# Nanobody variants against a Streptomyces DUF6233 protein

The target was the DUF6233 domain-containing protein from Streptomyces.

Target sequence: MLEIHAQEQARRERARAEMAFKIQPQRSSSTALLHRGGCSTYPDQVGLISREGAMVALAEPGIEPCEVCRPQTGLLG

Starting nanobody: DVQLVESGGGLVQPGGSLRLSCAASGFTSSIYTMGWFRQAPGKEREFIGAISLRFGLTYYAVSEKGRFTISRDNSKNTLYLQMNSLRPEDTAVYYCAASRRALPFIYDPESYDYWGQGTLVTVSS

This is the structural model for those sequences.
């Protein structure tokens, strides 16, 4: 019973993190990158924002979408 | 323009804690990022951490993870740095900084437009 609840909670948290977006400040660029939560090029779960926050982020001139995970395609649906 | 004034520095024993404050005034509506840096004698300014005011996101230097916490007053005019488990090597002048850019090179001091005059923290027995 308790093990099943813990596994279900962990699965829900992982799914939520993968649906979230992340903003990565860069050390060598004047821009930050927007990633999907599951992006392998920025695996840290730091800078997590909602879908609504991600749409705001794409409107900011200093934030660009990551070319690998292409988060903008997840925001159009 | 924007003025930043740090306070809360002083002498503290190793293992102790200290909370620094940074009061911001002036045209603060133009500020999108605030951060903390420190500078020990003979060294370059070192990034501690920063908060993106637009997104409410906090980023820390890897070396300081877990000991230092950045927070804001809900009035949004004061930035705090809570420092725990202080060590003699934490002795430095601590600076508050702010940027008009939404997300500068958060780690690079040159990306910040405004700086306080600093507050001295001494960790010594």
């Amino acid at each position: 019973m308790l093990e099943i609840h813990a596994q279900e909670q962990a699965r829900r948290e992982r799914a939520r993190a993968e649906m979230a977006f992340k903003i990565q400040p860069q050390r060598s660029s004047s821009t930050a990158l927007l990633h999907r939560g599951g992006c392998s090029t920025y695996p840290d779960q730091v800078g997590l924002i909602s879908r609504e926050g991600a749409m705001v982020a794409l409107a900011e001139p200093g934030i660009e979408p990551c070319e690998v995970c292409r988060p903008q395609t997840g925001l159009l649906g | 323009d924007v003025q930043l004034v740090e306070s809360g520095g002083g002498l503290v024993q190793p293992g102790g804690s200290l909370r620094l404050s940074c009061a911001a005034s002036g045209f603060t509506s133009s500020i999108y990022t605030m951060g903390w840096f420190r500078q020990a004698p003979g060294k370059e300014r070192e990034f501690i951490g920063a908060i993106s005011l637009r997104f409410g996101l906090t980023y820390y230097a890897v070396s300081e993870k877990g000991r230092f916490t950045i927070s804001r007053d809900n009035s949004k005019n004061t930035l705090y740095l809570q420092m725990n488990s202080l060590r003699p090597e934490d002795t430095a002048v601590y600076y508050c900084a702010a940027s008009r850019r939404a997300l500068p090179f958060i780690y690079d001091p040159e990306s910040y437009d405004y700086w306080g005059q600093g507050t001295l923290v001494t960790v010594s027995s």

Every structure here was computed, so each effect on binding is a prediction rather than a measurement.

Mutant 1. F105N replaced the binder's Phe105 (numbering is sequential along each chain), a CDR3 residue that rested against target Ser30. The predicted hold on the target became much tighter. Asn105 lay against target Arg27 and hydrogen-bonded to its backbone, suggesting that this polar loop suited an amide better than a ring. This mutant became the baseline.

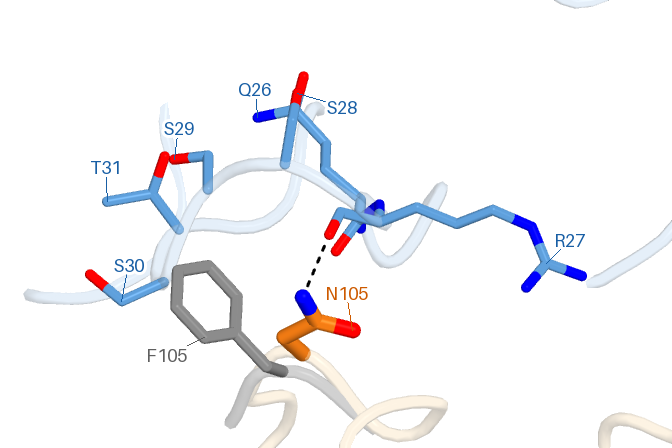
F105N beside target residues Gln26 to Thr31, with the old side chain gray, the new one orange and the target's residues blue. These views use one predicted model apiece and draw its polar contacts as dashes; the description keeps to bonds found in a majority of the models.

Mutant 2. N105T+Y107T changed that asparagine, bonded to target Arg27, and CDR3's Tyr107, which covered target Pro25, Gln26 and Arg27. The predicted outcome was a large loss of affinity. The binder could not be placed reliably. Threonine may have been too short at either position, but the two effects could not be separated.

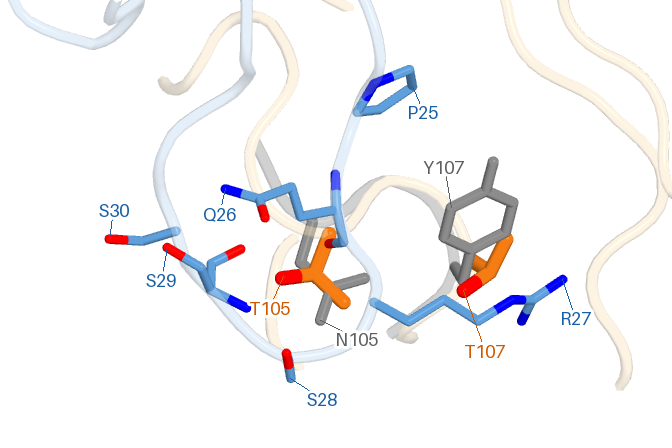
N105T+Y107T laid onto the baseline pose, beside target residues Pro25 to Ser30.

Mutant 3. P104M altered a CDR3 proline that only grazed target Pro25 and Ser30. My read of the prediction: probably a loss in affinity. Met104 made the same faint contacts, while binder Leu103 lost its contact with target Pro25. The rigid proline may have helped position its neighbor.

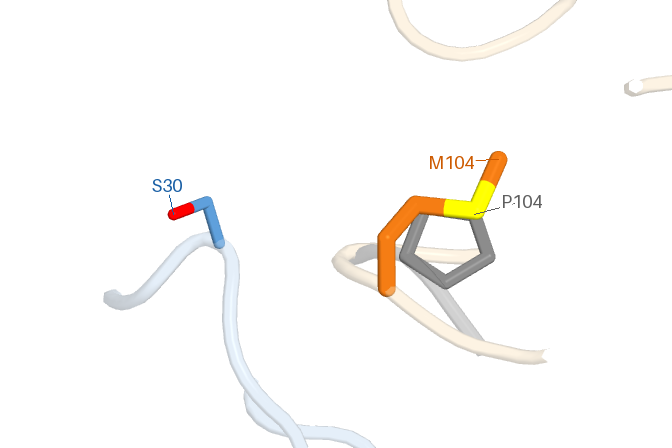
P104M beside target Ser30.

Mutant 4. F55Y+Y59T changed CDR2, where Phe55 touched target Ile23, Val56, Ala57 and Ile63. Binder Tyr59 hydrogen-bonded to the target's Ile23 backbone and lay against its Pro25, Val46 and Gly47. The modeled hold was far looser, with no dependable pose. A hydroxyl in a nonpolar patch, the missing tyrosine at 59, or both could have been responsible.

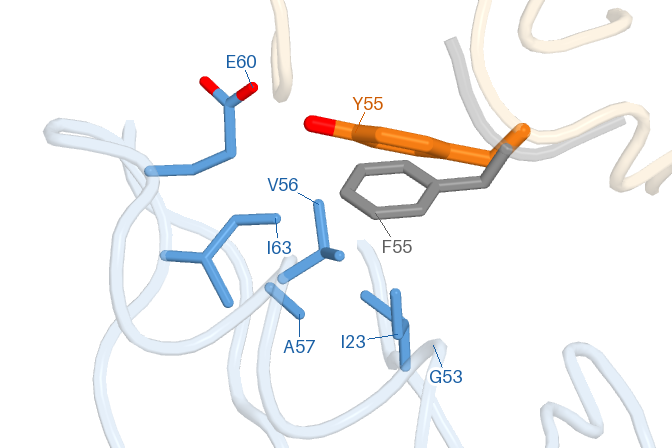
F55Y laid onto the baseline pose, near target Ile23, Val56, Ala57 and Ile63.

Mutant 5. L57M swapped the CDR2 leucine that nestled against target Ile23, Gly47 and Ile49. The prediction was a loss of affinity. Met57 touched the same residues, so the contacts did not explain the result.

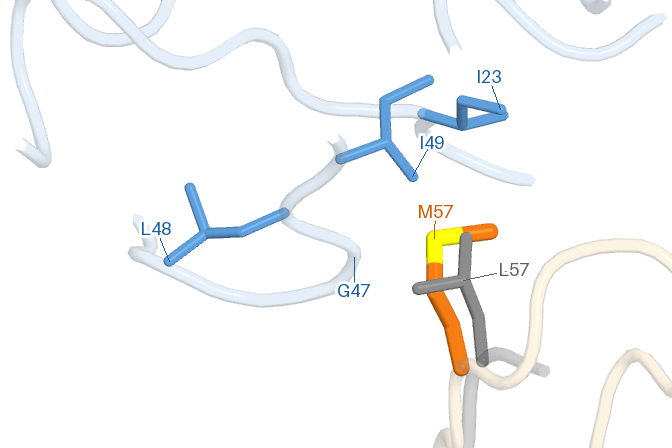
L57M among target Ile23, Gly47, Leu48 and Ile49.

Mutant 6. L57T+N105W replaced the same leucine, along with the asparagine bonded to target Arg27. I read the prediction as a probable large drop in affinity. No trustworthy arrangement emerged. Threonine offered less nonpolar surface, and bulky tryptophan lacked the amide, so either might have hurt.

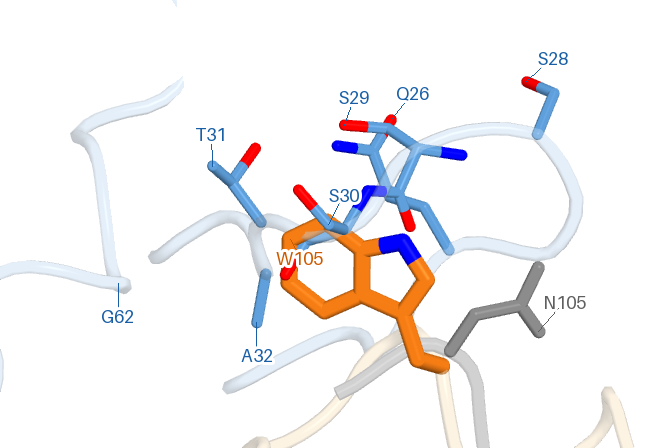
N105W laid onto the baseline pose, near target Gln26, Ser28, Ser29 and Ser30.

Mutant 7. L57T+Y107K changed binder Leu57, beside target Ile23, Gly47 and Ile49, and binder Tyr107, over target Pro25 to Arg27. The computed grip was much weaker, and the new contacts were uncertain. Both changes plausibly gave up close packing, though neither was tested alone.

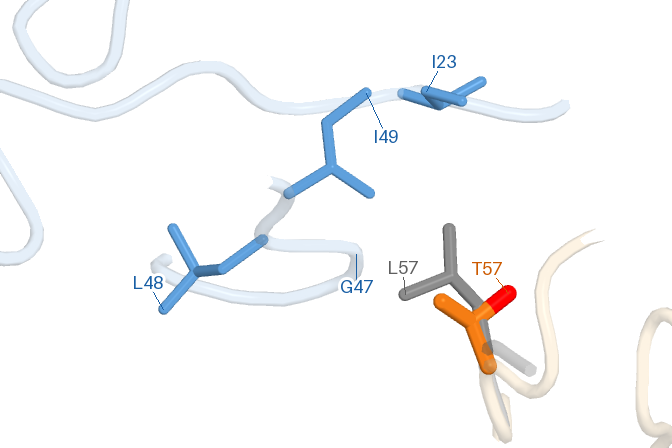
L57T laid onto the baseline pose, among target Ile23, Gly47, Leu48 and Ile49.

Mutant 8. I106D replaced the CDR3 isoleucine that leaned on target Pro25. The predicted outcome was a steep loss of affinity, and the model found no convincing complex. Proline's nonpolar ring offers a carboxylate no partner, so this position probably needed a hydrophobic side chain.

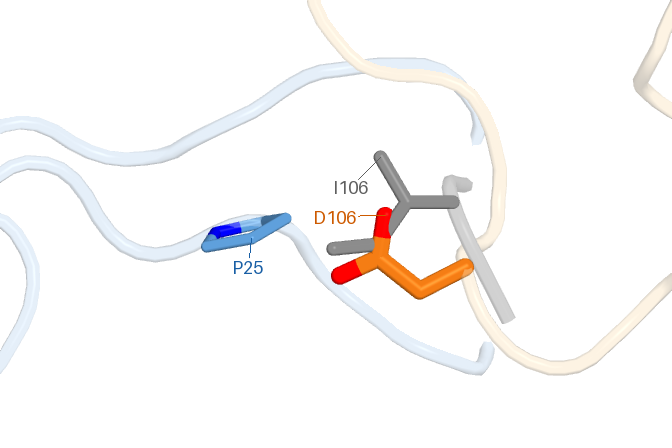
I106D laid onto the baseline pose, beside target Pro25.

Mutant 9. F55Y+Y59Q again changed binder Phe55, in the patch around target Ala57, and binder Tyr59, bonded to the target's Ile23 backbone. My read of the model: probably a major loss in affinity. The binder's placement was unresolved. Glutamine can hydrogen-bond but lacks tyrosine's flat ring, which may have mattered. However, F55Y accompanied both changes at 59 and could itself have explained both results.

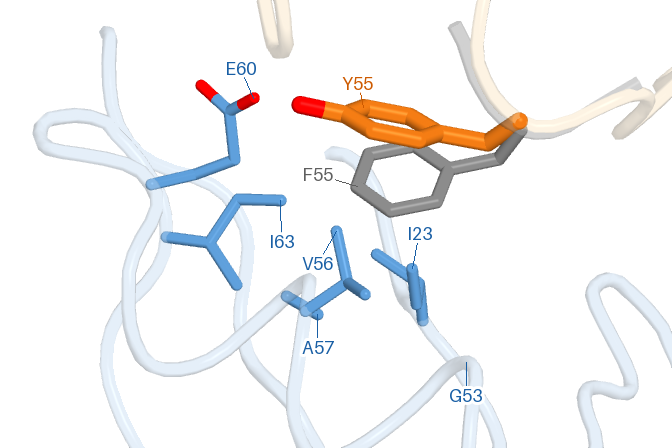
F55Y laid onto the baseline pose, near target Ile23, Val56, Ala57 and Glu60.

Mutant 10. L103M exchanged the CDR3 leucine that touched target Ile23 and Pro25. The predicted hold was tighter. Met103 kept those contacts and also reached target Ile63, probably because its longer, unbranched chain extended farther across the hydrophobic surface. The baseline now carried F105N+L103M.

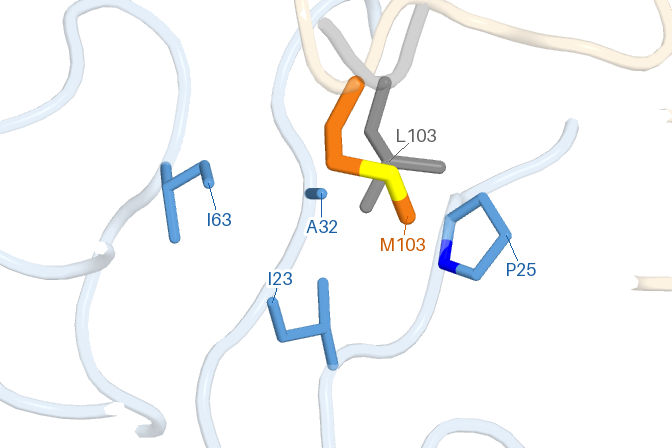
L103M among target Ile23, Pro25, Ala32 and Ile63.

Mutant 11. F55I replaced binder Phe55, which in this baseline touched target Ile23, Val56, Ala57, Glu60 and Ile63. The computed outcome was a large loss of affinity. Ile55 retained only target Ile23. Elsewhere, binder Ala102 met target Glu60, and binder Asn105 lost a hydrogen bond that the baseline made to the target's Ser29 backbone. Isoleucine is hydrophobic too, so its shape, branched close to the backbone, may have been the problem.

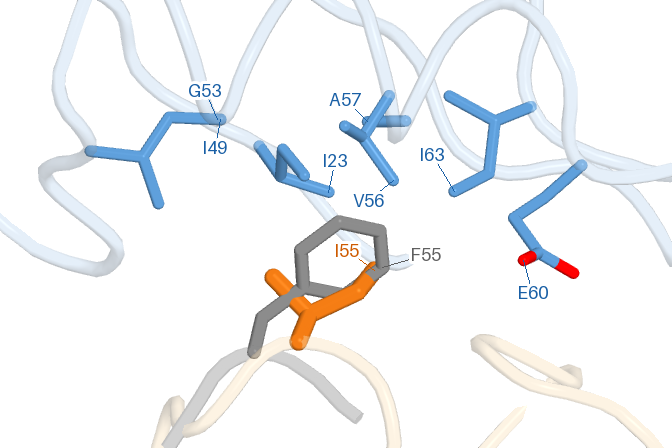
F55I near target Ile23, Val56, Ala57, Glu60 and Ile63.

Mutant 12. Y107D put aspartate in place of the binder tyrosine spanning target Pro25, Gln26 and Arg27. I took the prediction to mean probably far lower affinity. No reliable pose remained. With position 107 changed alone, the likely explanation was that a short, charged side chain could not replace the ring's broad contact.

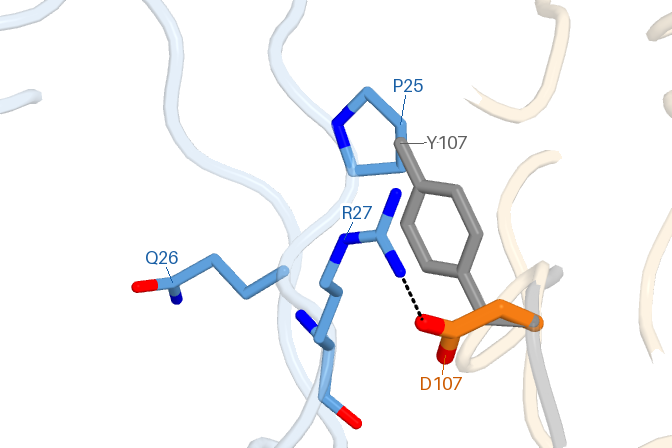
Y107D beside target Pro25, Gln26 and Arg27.

Mutant 13. N105S shortened binder Asn105, which in this baseline lay against target Arg27 and hydrogen-bonded to the target backbone at Gln26, Arg27 and Ser29. The predicted hold loosened greatly, and the contacts could not be assigned. Polarity alone seemed insufficient, as serine lacks the amide's reach and its separate donor and acceptor groups.

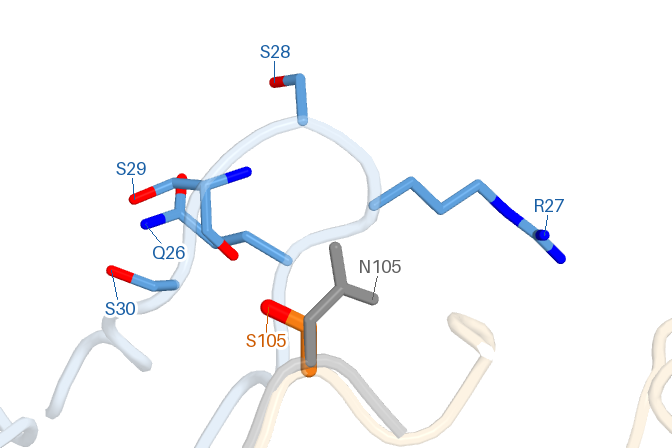
N105S laid onto the baseline pose, beside target residues Gln26 to Ser30.

Mutant 14. T58K+R101Y changed CDR2's Thr58, which only brushed target Val46, and CDR3's Arg101, which hydrogen-bonded to the target's Ser30 backbone. The prediction was a heavy loss of affinity, without a credible binding arrangement. Removing the arginine's bond may have mattered, but the added lysine could also have interfered.

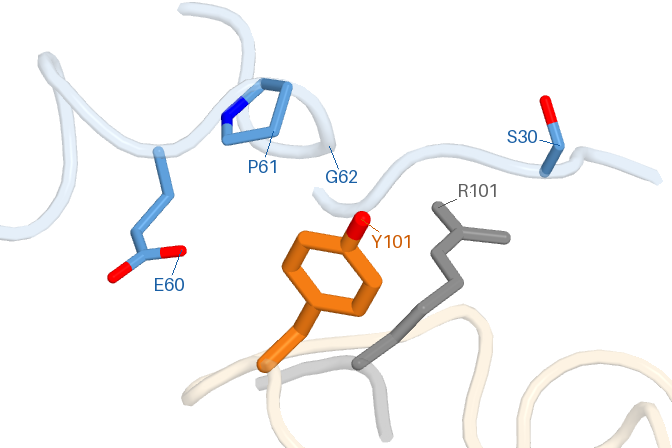
R101Y near target Ser30, Glu60, Pro61 and Gly62.

Mutant 15. R54F replaced the CDR2 arginine that rested on target Glu60 and formed a salt bridge with it. My read of the prediction: probably no real difference. Phe54 touched target Val56 and Glu60, while binder Phe55 lost contact with both. The new packing may have roughly offset what was given up, and the baseline kept its arginine.

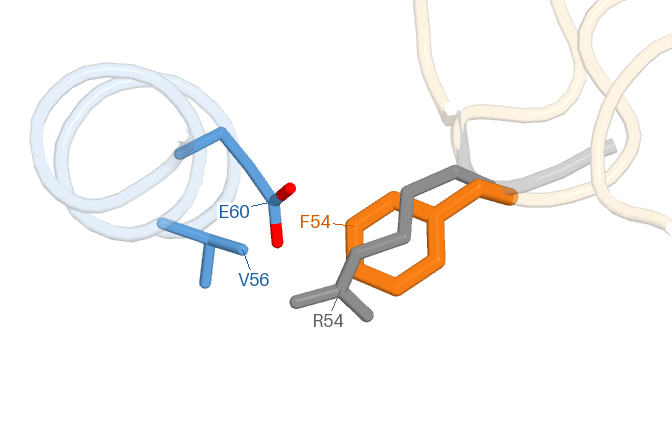
R54F beside target Val56 and Glu60.

Mutant 16. Y32K+F55L changed CDR1's Tyr32, which had no consistent target contact, and binder Phe55, which touched target Ile23, Val56, Ala57, Glu60 and Ile63. The modeled hold was tighter, and both changes were kept. Lys32 formed a salt bridge with target Glu60, binder Ala102 settled against that same glutamate, and Leu55 touched only target Ala57. The new charge pair may have outweighed the reduced packing, but neither change was tested alone.

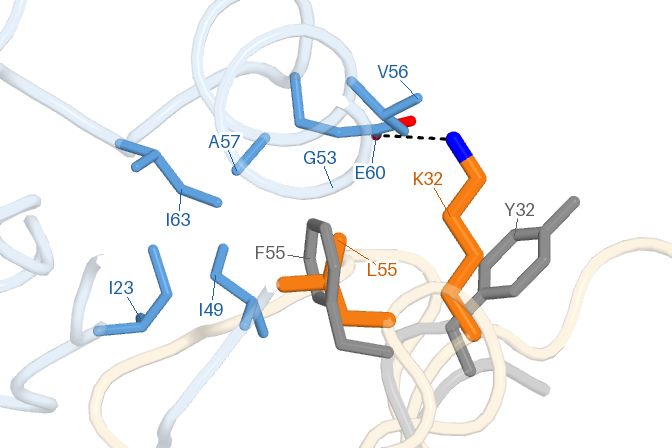
Y32K+F55L near target Ile23, Val56, Ala57, Glu60 and Ile63.

The best design overall carried Y32K+F55L+L103M+F105N and was predicted to bind far better than the start.

Final sequence: DVQLVESGGGLVQPGGSLRLSCAASGFTSSIKTMGWFRQAPGKEREFIGAISLRLGLTYYAVSEKGRFTISRDNSKNTLYLQMNSLRPEDTAVYYCAASRRAMPNIYDPESYDYWGQGTLVTVSS

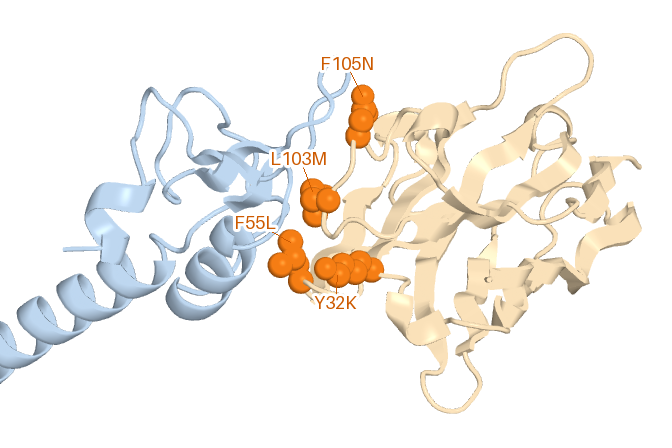
The whole final complex, with the target pale blue, the binder pale orange and the side chains that differ from the start as orange spheres.

The predictions favored a binder that covered the target's nonpolar surface around Ile23 and Pro25 while hydrogen-bonding to the adjoining loop. In CDR3, that meant a long hydrophobic methionine at 103, proline at 104, asparagine's amide at 105, a nonpolar isoleucine at 106 and tyrosine's ring at 107. In CDR2, leucine was preferred to methionine at 57, and Tyr59 supplied both packing and a hydrogen bond, although it was never changed alone. Binder Lys32 and Arg54 paired with target Glu60, but phenylalanine served about as well at 54. Binder position 55 accommodated phenylalanine, or leucine when accompanied by Lys32.

The predictions argued against aspartate at binder positions 106 and 107, serine or phenylalanine at 105, isoleucine at 55 and methionine at 104. They also counseled caution with tyrosine at 55, threonine at 57 and replacements for Tyr59 or Arg101, though that evidence came only from paired changes.